Interviewer: The target is an Rrf2 family transcriptional regulator from the FCB group: MAHILRISEAASIAMHALILLAENMKEPVSNSRIAEAFSISANHSSKVMQRLLKSGYVNAVRGPGGGYTLAVDPATVTLLDVYITIDGKPSTSGCLFGEEKHCSLPVCLFGRLTYEADGLIEKHLGSVTLADYMDEDIALTK

The starting design is a 65-residue minibinder: PPLIRGLTIEELEAAFREFNRASYQERLQLKRQGASKAELRAHTRRAREIRDRFMDRYLRLRAQQ

The two are predicted to dock like this:
């Protein structure tokens, strides 16, 4: 089944992982715990965590009891910041072709739909910080 | 010459970051004072409502560029 909401799986994993790290700031969280918490493959979560490491969102801690910790202030980082890091900035034109000057139609076939949908996504993701779920009981528990 | 009085996108972004820092410090103080989890969630919901307003203004200003 296809989702209408256009957030990539990688972006979704990144957002969930960073919120989990924000909830568990006292100790590193291993890749296996992240994968288990969201029922994703360890290989897929590892690839996303490597992306977050390179982007400066997390630190890696080696050895037993190691894993990832946040490298950013959770109060100032929104889910939109994470989305843009993984999926890139949304288009401001709303044109699905990306080159409106080549369209022969007098009025866009989709009206303002793609523009409004992008705006709705940005609004909701920009309204949530990594800190918003701190003090919640997330199923990771350990 | 006098400064432009309207908020630029950069000014709005700065205000947004300051609000988020202040709101978080407020939540930490509530927690230190023994606020319940329900009270902390209510504070977070209020902060999200305010961030919604910032995002509405941000998106409107960006659309004007």

Where do they meet?

Designer: Two binder helices lie against the target around Ala75 to Thr78, the helix from Gly119 to Ser127, and an acidic stretch from Asp132 to Asp137. All structures and binding effects described here are computed predictions, not laboratory measurements.

Interviewer: How does the candidate R27K+K31L fare?

Designer: It comes out behind in the prediction. On the binder's first helix, Arg27 hydrogen-bonds to the backbone of target Ala131, and Lys31 forms a salt bridge with target Asp135. The candidate cannot be placed reliably. Shorter reach at 27 or lost charge at 31 could be responsible.

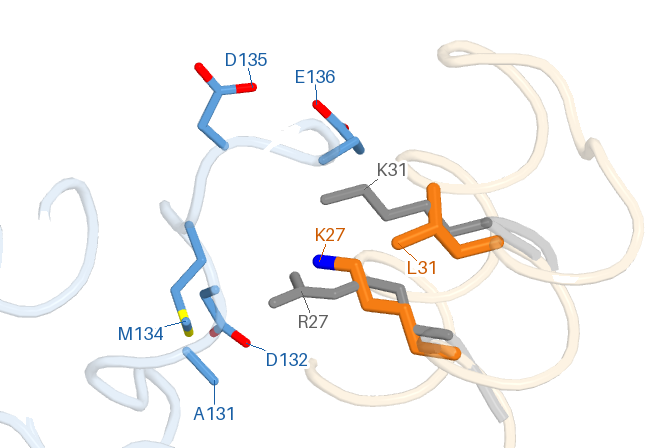
R27K+K31L, with old side chains gray, new ones orange, and target residues including Ala131 and Asp135 blue. These views use one predicted model apiece and draw its polar contacts as dashes; only those that persist from model to model count as bonds in the text.

Interviewer: And R27K+R62E?

Designer: Predicted affinity decreases, and no dependable binding arrangement emerges. Arg62, on the binder's second helix, pairs with target Glu122, which a glutamate could repel. With R27K also present, the blame cannot be assigned.

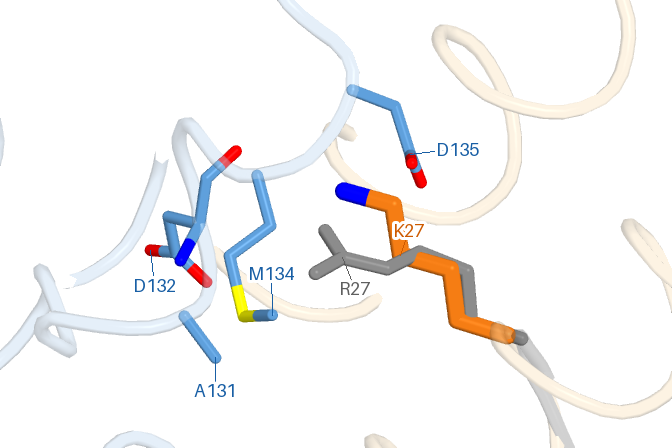
R27K laid onto the earlier pose, near target Ala131 and Asp135.

Interviewer: What about R62Y alone?

Designer: The prediction is essentially level, so the starting design stays. Arginine's contacts with target Glu122 and Thr92 give way to a hydrogen bond with the Ile84 backbone and packing against Gly88 and Lys89. The binder sits differently, so this is more than a local exchange of contacts.

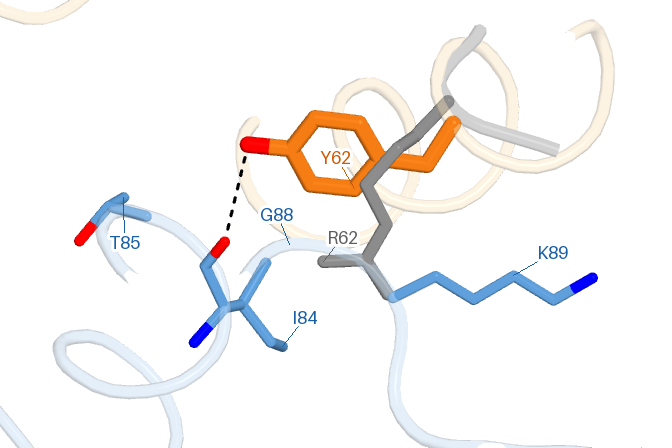
R62Y, with the old binder laid onto the new pose, near target Ile84, Gly88 and Lys89.

Interviewer: What does M55S do?

Designer: It is expected to hurt badly. Met55, on the binder's second helix, rests against target Lys123 and Gly126. Glycine leaves room on a helix surface that a long nonpolar side chain can fill. Serine is probably too small and polar for that, and the binder's placement becomes uncertain.

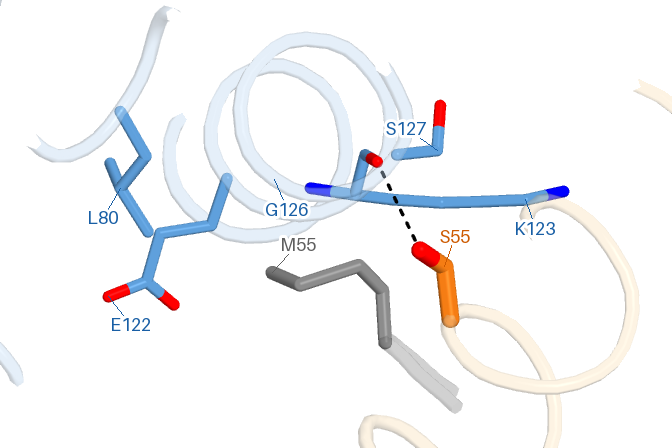
M55S beside target Lys123, Gly126 and Ser127.

Interviewer: And Y24F?

Designer: The calculation favors it, making it the best design so far. Either ring, on the binder's first helix, contacts target Ala75, Ala131 and Met134. That nonpolar patch may prefer a ring without a hydroxyl. Binder Leu40 also gains contact with target Asp135.

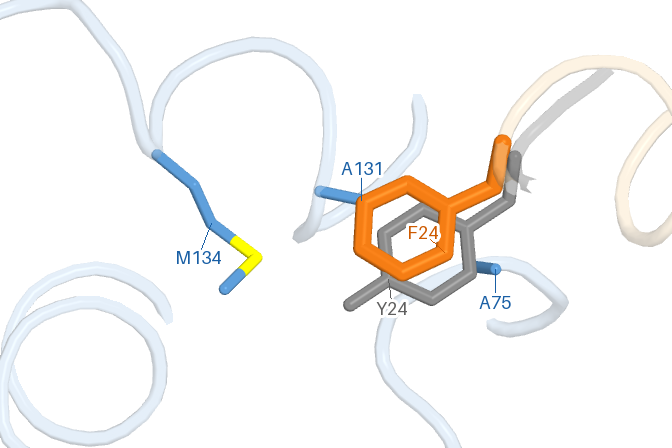
Y24F among target Ala75, Ala131 and Met134.

Interviewer: With Phe24 kept, how does K37R do?

Designer: It falls far behind in the prediction. Lys37, on the binder's second helix, forms a salt bridge with target Asp137, while the arginine candidate has no trustworthy pose. The charge is preserved, and the contacts do not explain the drop.

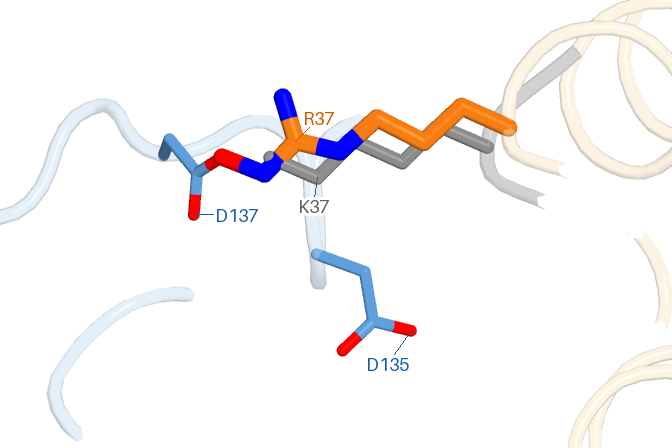
K37R near target Asp135 and Asp137.

Interviewer: What happens with N20S+D52A?

Designer: Predicted affinity increases, and both replacements are kept. On the binder's first helix, Asn20 only grazes target Ala75 and Thr129, whereas serine sits against Thr76. On the second, Asp52 touches target Lys123 and hydrogen-bonds to Ser127; alanine bonds to Ser127 through its own backbone. Elsewhere, binder Arg17 reaches target Thr76 and binder Arg21 pairs with target Asp73, while the Leu40 contact disappears. Smaller side chains may let the helices settle, but neither replacement can be credited alone.

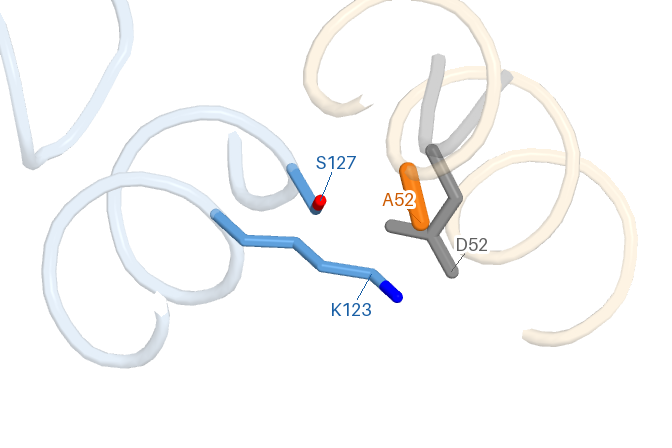
D52A beside target Lys123 and Ser127.

Interviewer: How about F16I+R51M?

Designer: The calculation strongly disfavors it and finds no convincing complex. Phe16, on the binder's first helix, leans on target Thr78. Arg51, on the second, hydrogen-bonds to the target's Ser127 backbone, lies against Ser127 and Thr129, and pairs with Asp132. Methionine cannot reproduce those polar interactions, though losing the ring may matter too.

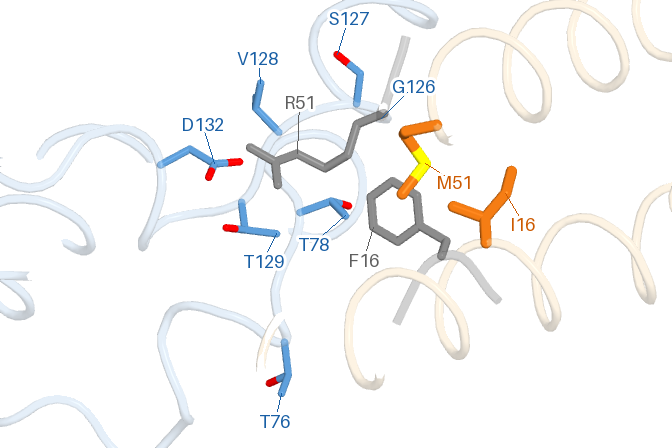
F16I+R51M with target Thr78, Ser127, Thr129 and Asp132.

Interviewer: And R51T by itself?

Designer: Predicted affinity decreases sharply, with the binder's position unresolved. This isolates binder Arg51. Threonine is short and neutral, so it presumably cannot link the target's Ser127 backbone and Asp132 as arginine does.

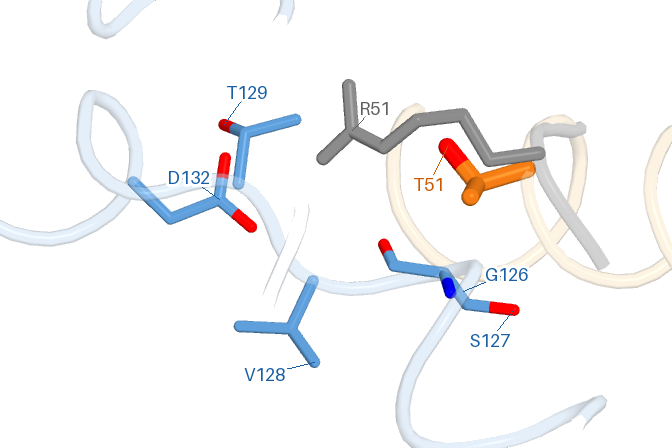
R51T laid onto the earlier pose, near target Ser127, Thr129 and Asp132.

Interviewer: What does R27E give?

Designer: A candidate that is far behind in the prediction, with no reliable placement. Glutamate's side chain cannot donate the hydrogen bond that binder Arg27 gives to the backbone of target Ala131. It also brings negative charge toward target Asp132 and Glu136, which probably repel it.

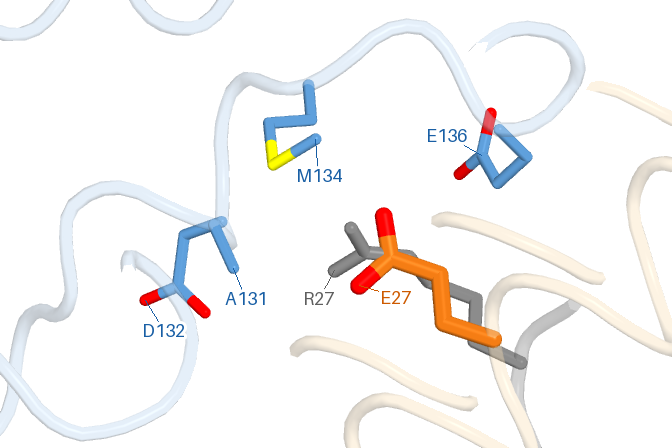
R27E laid onto the earlier pose, near target Ala131, Asp132 and Glu136.

Interviewer: And A52I?

Designer: Predicted affinity hardly moves, so binder Ala52 stays. In place of alanine's backbone hydrogen bond, isoleucine presses against target Lys123 and Ser127, while binder Asp56 loses its packing with Lys123. There seems to be room for bulk, with gains and losses perhaps cancelling.

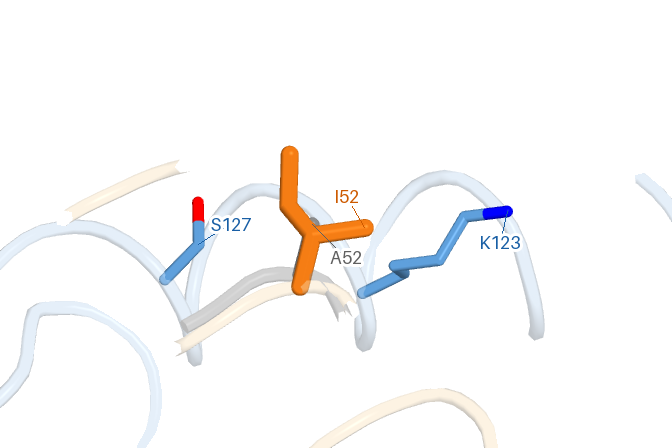
A52I beside target Lys123 and Ser127.

Interviewer: How does R21Q+T44Y compare?

Designer: It is expected to hurt greatly, and its binding geometry is uncertain. Binder Arg21, on the first helix, pairs with target Asp73 and touches Thr76; binder Thr44, on the second, rests on target Asp132. Glutamine removes the charge and tyrosine may crowd the interface, so either could contribute.

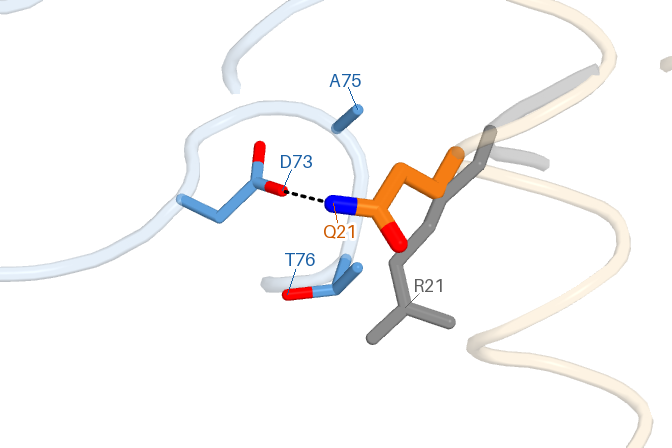
R21Q near target Asp73, Ala75 and Thr76.

Interviewer: What about R48H?

Designer: The calculation disfavors it. Arg48, on the binder's second helix, contacts target Val128 and forms a salt bridge with Asp132. Histidine still touches Asp132 and hydrogen-bonds to it, but loses the bridge and the Val128 contact, apparently without enough in return.

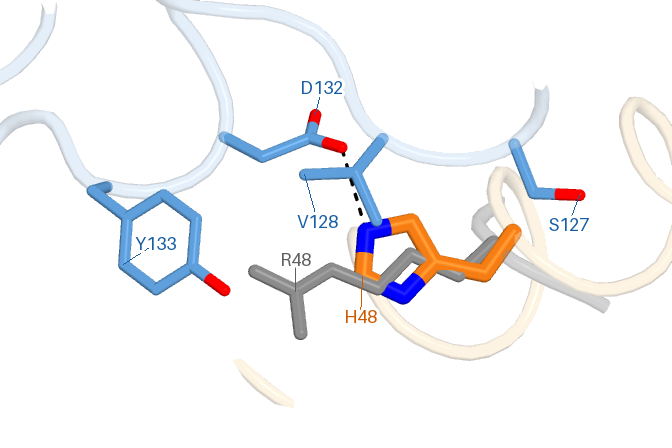
R48H with target Ser127, Val128 and Asp132.

Interviewer: And R48V+L59M?

Designer: That comes out ahead in the prediction and becomes the best design so far. Binder Val48 sits against target Ser127, giving up arginine's contacts with Val128 and Asp132. Farther along the same binder helix, Met59 keeps leucine's contacts with target Gly119 and Lys123 but not Glu122. The salt bridge at 48 is therefore dispensable in this combination. Better nonpolar fit is plausible, though the gain could come from either replacement.

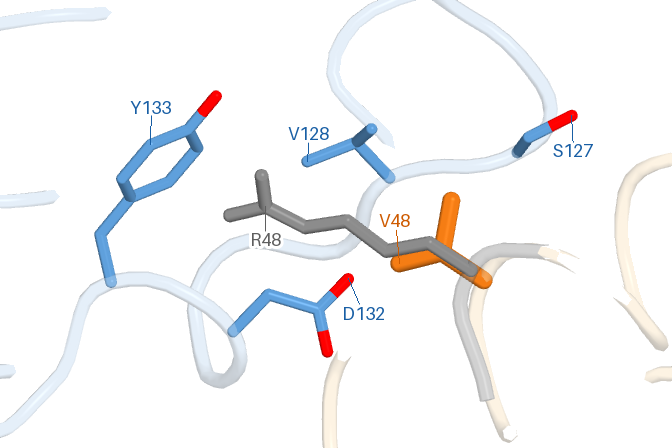
R48V with target Ser127, Val128 and Asp132.

Interviewer: What does R21Q+R27M do on that design?

Designer: Predicted affinity drops steeply, and no clear pose is found. Binder Arg21 pairs with target Asp73, while binder Arg27 now pairs with target Asp135 and hydrogen-bonds to the Met134 backbone. Removing both charges probably loosens the first helix, but their shares cannot be separated.

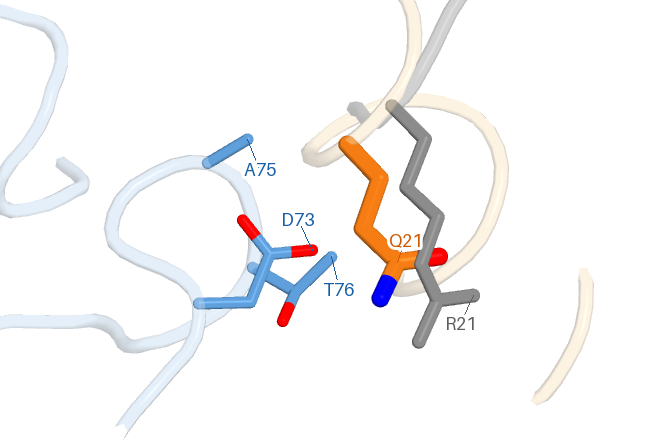
R21Q laid onto the earlier pose, near target Asp73 and Thr76.

Interviewer: And T44V?

Designer: It is expected to help, and it is carried forward. Valine has nearly threonine's shape, with a methyl in place of the hydroxyl, and both rest on target Asp132. Binder Ser20 loses contact with target Thr76. The contacts do not explain the gain, though covering a methyl may cost less than stripping water from a hydroxyl.

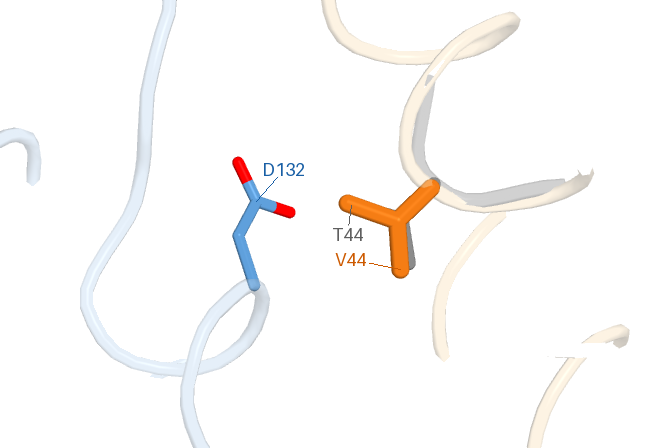
T44V beside target Asp132.

Interviewer: How does K37R+R51L fare?

Designer: It is heavily disfavored by the calculation, which cannot settle on a complex. Binder Lys37 pairs with target Asp137, and binder Arg51 ties together target Ser127 and Asp132. Leucine cannot make those polar links. R51T makes position 51 the natural suspect, but this pair does not isolate it.

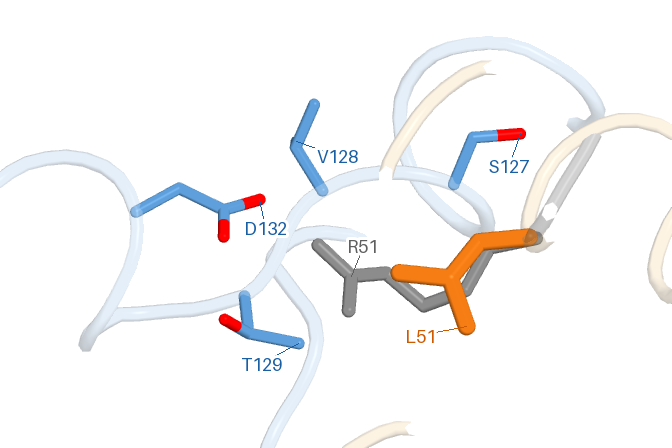
R51L laid onto the earlier pose, near target Ser127, Thr129 and Asp132.

Interviewer: And K37R alone, on the best design so far?

Designer: It is about even in the prediction, so lysine stays. Arginine keeps the salt bridge with target Asp137 and adds a hydrogen bond to the Asp135 backbone, without evident benefit. The same replacement is far behind on the earlier design, so its effect appears to depend on the rest of the binder.

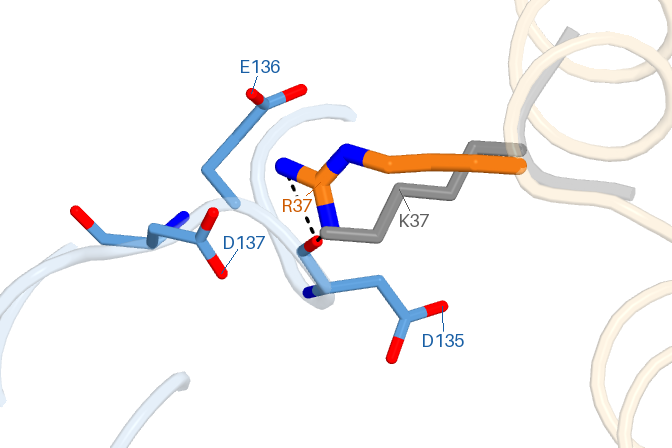
K37R near target Asp135, Glu136 and Asp137.

Interviewer: Which design is best overall?

Designer: The one carrying N20S+Y24F+T44V+R48V+D52A+L59M. It comes out far ahead of the start in the prediction, with a confidently modelled interface. Its sequence is: PPLIRGLTIEELEAAFREFSRASFQERLQLKRQGASKAELRAHVRRAVEIRARFMDRYMRLRAQQ

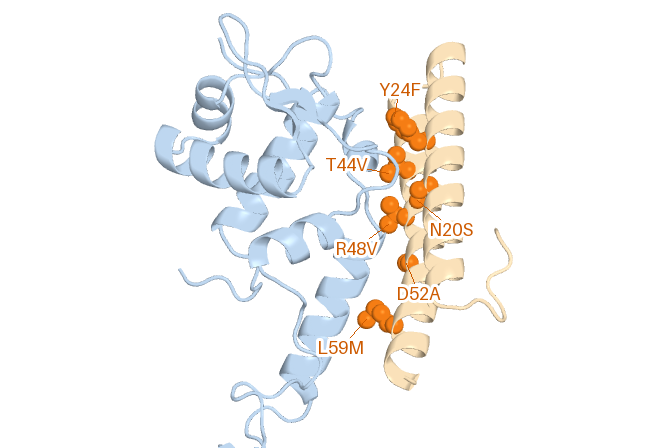
The final complex, with the target pale blue, the binder pale orange, and side chains that differ from the start as orange spheres.

Interviewer: So what does this target want from a binder?

Designer: The predictions favor long, positive side chains facing its acidic residues. The clearest cases are binder Arg51, linking target Ser127 and Asp132, and binder Arg27, which ends up reaching target Ala131, Asp132 and Asp135. Binder Arg21, Lys31, Lys37, Arg41 and Arg62 pair with target Asp73, Asp135, Asp137, Glu136 and Glu122 respectively, and binder Asp56 with target Lys123, though the need for each is less established.

Among those charges, the predictions favor nonpolar packing: binder Phe24 on the target's Ala75, Ala131 and Met134 patch, binder Met55 over target Gly126, and a compact valine at 44. Binder Ser20 with Ala52, and Val48 with Met59, are supported only as pairs, and position 52 also tolerates isoleucine.

They argue against a negative charge at binder position 27, a short neutral residue at 51, a small polar one at 55, and histidine at 48. An added hydrogen bond alone is no assurance of better predicted binding.